# Side-chain swaps in a minibinder against a Pam3 gp18 domain protein

The target was a protein from Enterobacterales that contains a cyanophage baseplate Pam3 plug gp18 domain.

Target sequence: MIVINLADHNDFITEVLLDGQVYFLHFGWNSEWRQWEMGIENTRNERIIAGVPVNPFTDILGAYRRLAIPQGAFIVLLENGDTLGRQSFVTGLASLIYLTAEELDNANGNLVQALLRD

The binding site spanned strands and loops of the target and a helical region near its C terminus. The binder was a helical miniprotein of 71 residues.

Starting binder sequence: SEILNKFARAILSGKTDEEKIEVFEKVLDEAEKKYPLSKSIKKKIKSYKKLKPDQKIVTYLVLMIAIGDDL

In the starting model, binder helix 1 lay against target F57 and the stretch from L77 to G81. Helix 3 met target A114, L115 and D118, while helix 4 reached from A107, N110 and L111 across to I75 and L77. All structures and binding outcomes described here were computed, and none was measured.

Each design introduced one swap into the current lead, the best binder up to that point, and was compared with it. Residues are numbered along their own chains.

## Design 1: I65V

The swap I65V, in binder helix 4, was disfavored by the calculation. Isoleucine had rested against the target strand residue I75. Valine, which is also branched but one carbon shorter, instead met target L99 and E103, and the binder adopted a different pose. The extra reach of isoleucine may have helped hold the original arrangement, although the rearrangement made the loss hard to assign to one contact. The starting binder remained the current lead.

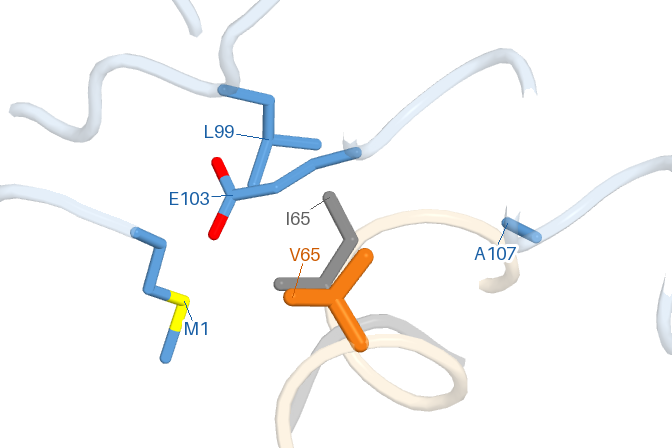
I65V near target M1, L99, E103 and A107, with the old binder laid onto the new pose; in the close-ups, the old side chain is gray, the new one orange and target residues blue. Dashes in these pictures mark polar contacts in a single prediction; the text goes by what most predictions agree on, which may be fewer bonds.

## Design 2: V58I

The calculation strongly disfavored V58I, also in helix 4. Binder V58 had only grazed target E103, N106, A107 and N110, and with isoleucine the complex could no longer be placed reliably. Light contact need not mean spare room: an added carbon so close to the target helix may have crowded it. Valine was kept.

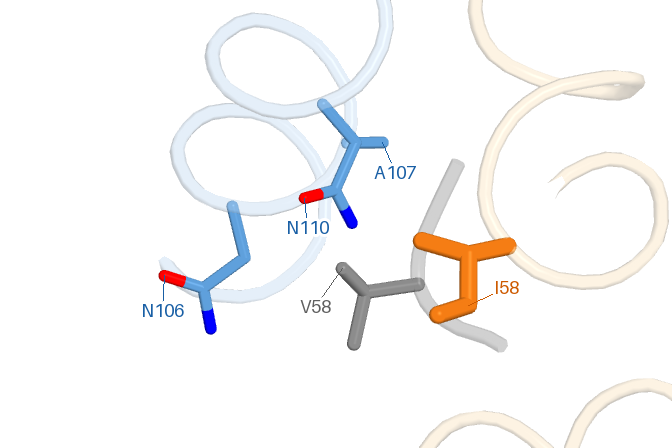
V58I beside target N106, A107 and N110.

## Design 3: K50H

Replacing K50 in binder helix 3 with histidine, K50H, left the calculated outcome essentially unchanged. Lysine had formed a salt bridge with target D118. Histidine, shorter and mostly uncharged at neutral pH, made no persistent contact, and the pose differed. The salt bridge therefore appeared dispensable, though the new pose could have compensated for its loss. With nothing gained, the current lead kept K50.

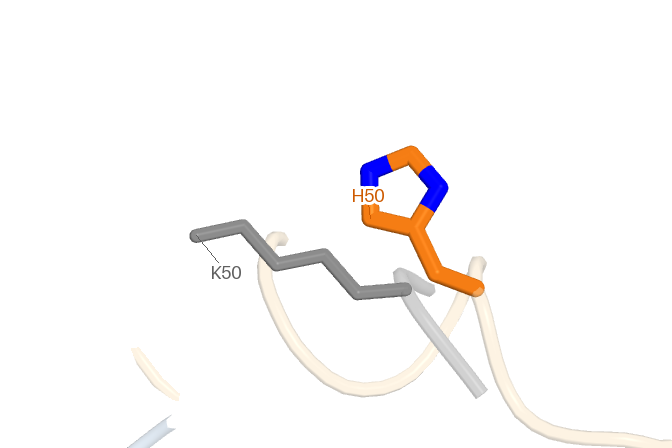
K50H, with the old binder laid onto the new pose and no target residue close enough to be drawn.

## Design 4: L12K

L12K, in binder helix 1, was heavily disfavored. Leucine had lain against target L77, E79 and S95, whereas the lysine variant had no dependable predicted pose. A positive charge near E79 might look attractive, but the same side chain also had to cover the nonpolar L77. Losing that hydrophobic fit probably outweighed any charge attraction, and the swap was dropped.

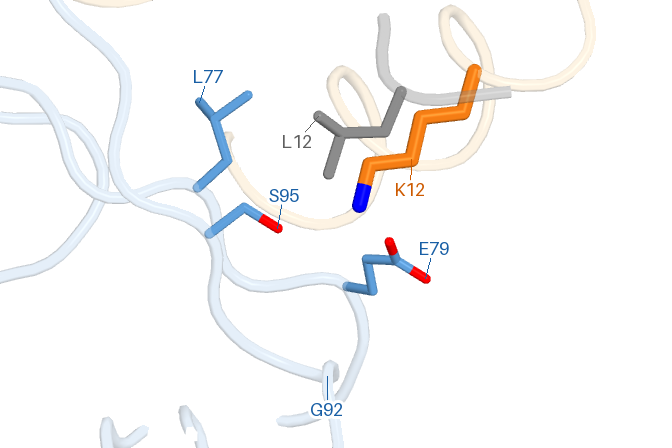
L12K near target L77, E79, G92 and S95, with the variant laid onto the earlier design's pose.

## Design 5: S47A

The calculation strongly favored S47A, in binder helix 3. Both serine and alanine touched target A114 and L115, so the partners stayed the same while the chemistry changed. Serine had presented a hydroxyl group to these nonpolar side chains without a hydrogen bond to the target. Alanine probably avoided the cost of shielding that group from water, and it is also the better helix former.

Elsewhere, binder I11 gained contact with target M1 and binder V58 settled against E103, while binder K43 lost its contact with L115. These changes suggested a small adjustment across the interface. This design became the current lead, and subsequent designs carried A47.

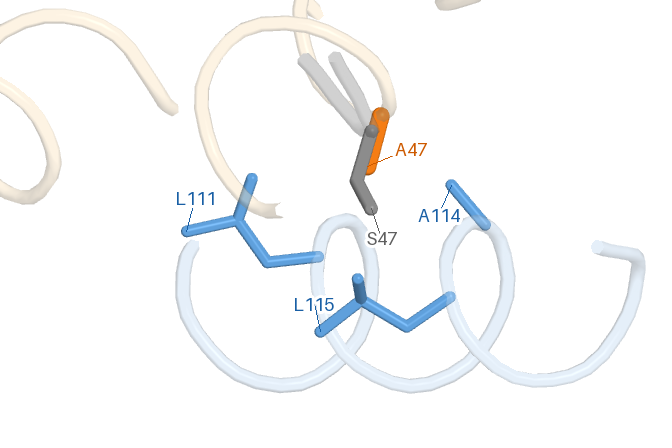
S47A beside target L111, A114 and L115.

## Design 6: I67V

I67V, in binder helix 4, was disfavored relative to the new lead. Neither isoleucine nor valine made lasting contact with the target, so direct contacts did not explain the result. Binder A8 gained contact with target L78, but binder I11 and L61 both lost M1, and binder V58 lost E103. The shorter side chain may have altered how the binder's helices sat together. I67 was retained.

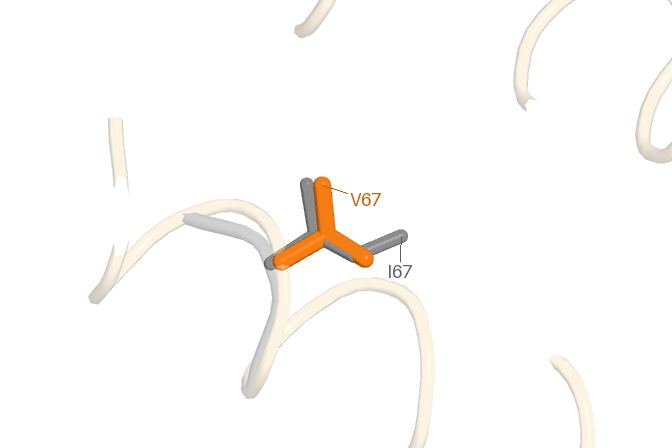
I67V, with no target residue close enough to be drawn.

## Design 7: A8P

Proline at position 8 of binder helix 1, A8P, was strongly disfavored by the calculation. Alanine had nestled against target F57, L77 and E79, but no credible pose emerged for the variant. Proline lacks the amide hydrogen needed for a regular helical hydrogen bond, and its ring constrains the backbone. It probably distorted the helix just where it approached the target, and it was not carried forward.

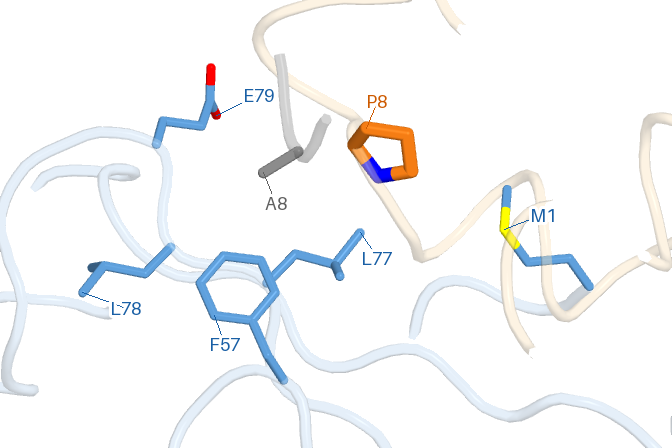
A8P near target M1, F57, L77, L78 and E79, with the variant laid onto the earlier design's pose.

## Design 8: A8S

A8S, at the same position, was disfavored, though less severely than proline. Serine kept the contacts with target L77 and E79 and added a hydrogen bond to the backbone of L78, but it no longer touched F57. The new bond apparently did not repay the lost aromatic contact and the cost of placing a hydroxyl in largely nonpolar surroundings. The current lead kept alanine.

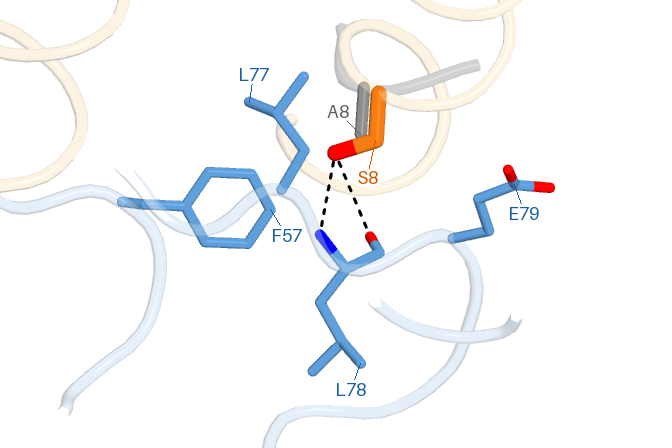
A8S beside target F57, L77, L78 and E79.

## Design 9: L61K

The swap L61K, in binder helix 4, was disfavored by a wide margin. Leucine had made hydrophobic contact with target M1 and L99; with lysine, the binder's placement became uncertain. Lysine has a long hydrocarbon stem, but its charged tip needs water or a well-placed partner. This nonpolar patch probably offered neither, and L61 stayed.

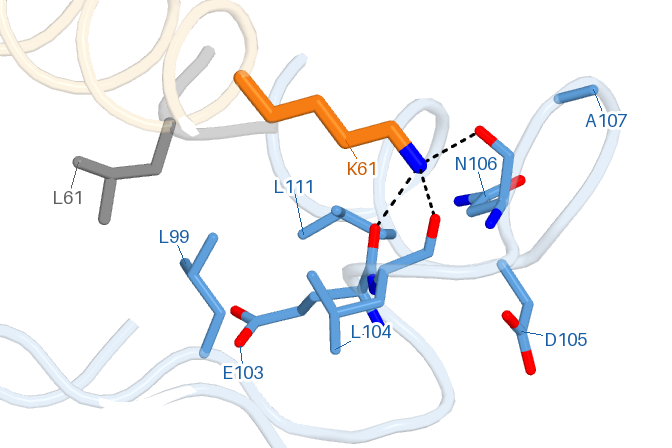
L61K near target L99, E103, L104, D105, N106, A107 and L111.

## Design 10: S1L

At the binder's N terminus, S1L was strongly disfavored. The backbone of serine had formed a hydrogen bond with target D82, whereas leucine merely leaned against that residue. Leucine has the same backbone groups, so its bulk may have moved the terminus out of bonding position while bringing a greasy side chain up to a charged one. This change offered only a partial account of so large a loss. Serine was retained.

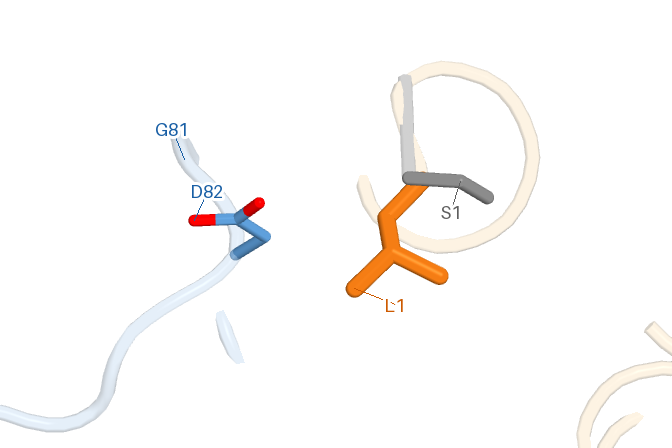
S1L beside target G81 and D82.

## Design 11: N5K

The calculation came out heavily against N5K, in binder helix 1. Asparagine had hydrogen-bonded to the backbone of target L78 and G81 while touching E79 and N80. The lysine variant gave no trustworthy pose. The short amide of asparagine can both donate and accept hydrogen bonds at a well-defined distance. Lysine, longer and only a donor, probably could not reproduce that geometry, despite the acidic residues nearby. N5 remained in the current lead.

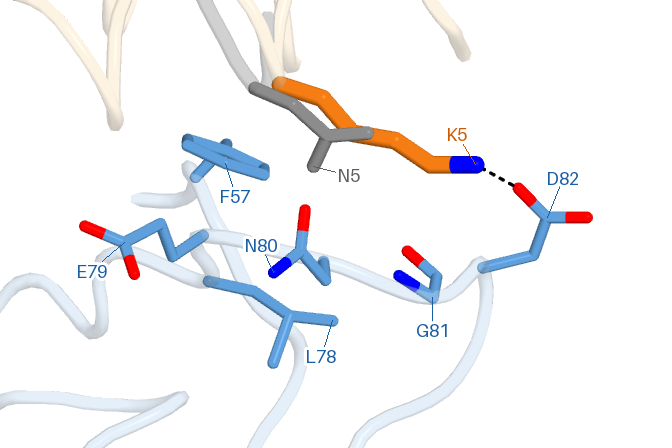
N5K near target F57, L78, E79, N80, G81 and D82.

## Design 12: L12Q

L12Q, another swap at binder position 12, was strongly disfavored. Where leucine had covered target L77, E79 and S95, glutamine only brushed E79. The pose shifted, and binder I11 and L61 both lost contact with target M1. Since neutral glutamine and charged lysine both fared badly, the likely common cause was the loss of leucine's nonpolar surface. Leucine was kept.

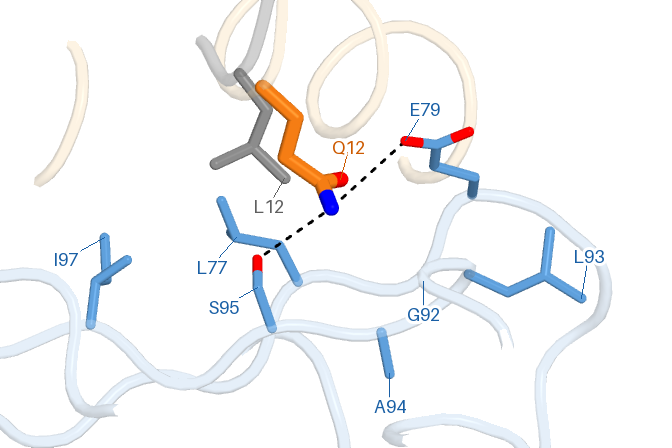
L12Q near target L77, E79, G92, L93, A94, S95 and I97.

## Design 13: L4A

Shortening L4 in binder helix 1, L4A, was sharply disfavored by the calculation. Leucine had rested on the aromatic side chain of target F57, and the alanine variant could not be positioned with confidence. Alanine suits a helix well, so the likelier problem was that its methyl group could not replace leucine's hydrophobic bulk. The current lead was unchanged.

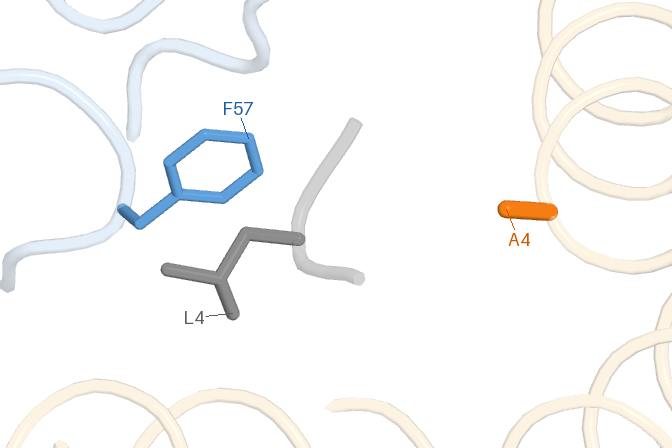
L4A beside target F57, with the variant laid onto the earlier design's pose.

## Design 14: A8L

The calculation strongly disfavored A8L, in binder helix 1. Alanine's close fit against target F57, L77 and E79 gave way to an unresolved pose. Leucine is nonpolar and helix-friendly, which made crowding the most plausible cause. Together with the proline and serine results, this suggested that position 8 needed to be small, nonpolar and compatible with a helix. A8 was again retained.

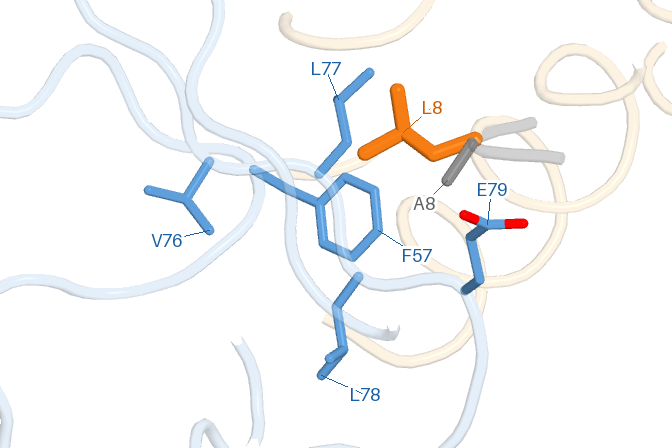
A8L near target F57, V76, L77, L78 and E79, with the variant laid onto the earlier design's pose.

## Design 15: L4D

Aspartate at binder position 4, L4D, was heavily disfavored. Leucine's contact with target F57 had no counterpart in the variant, whose pose was poorly defined. A carboxylate is a poor partner for the face of an aromatic ring. Because uncharged alanine had also fared badly, the shared explanation was probably the missing hydrophobic side chain. L4 was kept.

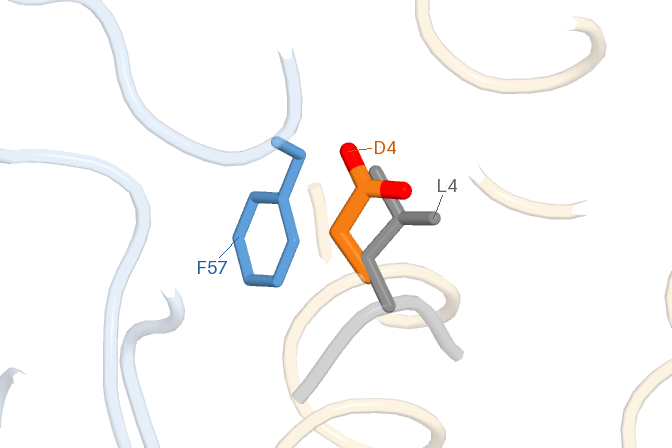
L4D beside target F57.

## Design 16: Q55E

Q55E, in binder helix 4, was favored by the calculation. In the current lead, glutamine had touched target N110 and hydrogen-bonded to it through both backbone and side chain. Glutamate kept the contact but gave up those bonds, forming a salt bridge with target R117 instead. The two side chains are nearly the same shape, so the gain probably came from placing a negative charge within reach of the arginine. This design became the current lead.

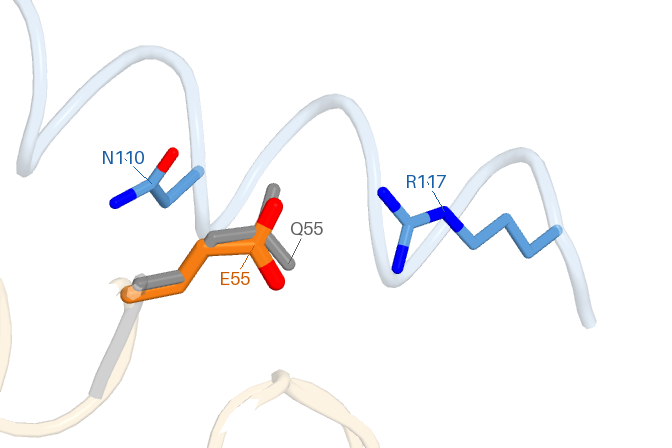
Q55E beside target N110 and R117.

## The final binder

The best design overall combined S47A and Q55E. The calculation strongly favored it over the starting binder, and its interface was predicted with confidence.

Final binder sequence: SEILNKFARAILSGKTDEEKIEVFEKVLDEAEKKYPLSKSIKKKIKAYKKLKPDEKIVTYLVLMIAIGDDL

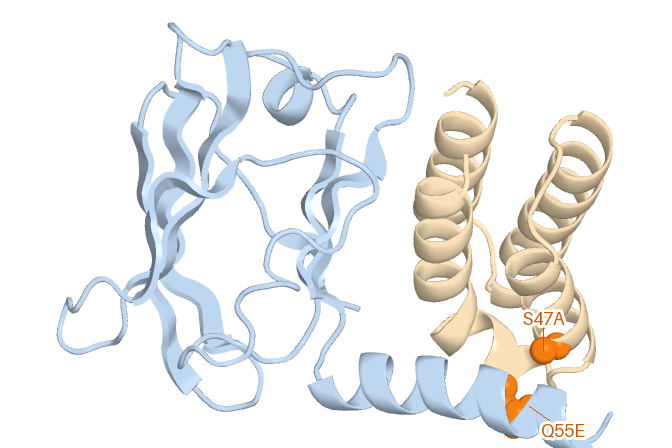
The whole final complex, with the target in pale blue, the binder in pale orange and the side chains that differ from the start as orange spheres.

## What the target wants from a binder

Along binder helix 1, the predictions favored leucine at position 4 against target F57, alanine at position 8 against F57 and L77, and leucine at position 12 over L77. They also favored asparagine at position 5, bonded to the backbone of target L78 and G81, and serine over leucine at position 1 beside D82.

In helices 3 and 4, they favored alanine at position 47 against target A114 and L115, and glutamate at position 55 opposite R117. Valine was preferred at position 58 beside the target helix, leucine at 61 against L99, and isoleucine at 65 against I75. Isoleucine was also preferred at 67, despite lying away from the target, while position 50 tolerated histidine.

The predictions argued against polar or charged replacements for the interface leucines, extra bulk at positions 8 and 58, proline at 8, and smaller side chains at 4, 65 and 67. An added hydrogen bond or a nearby opposite charge was not enough in itself. The one added charge that was favored found a partner while preserving the side chain's shape.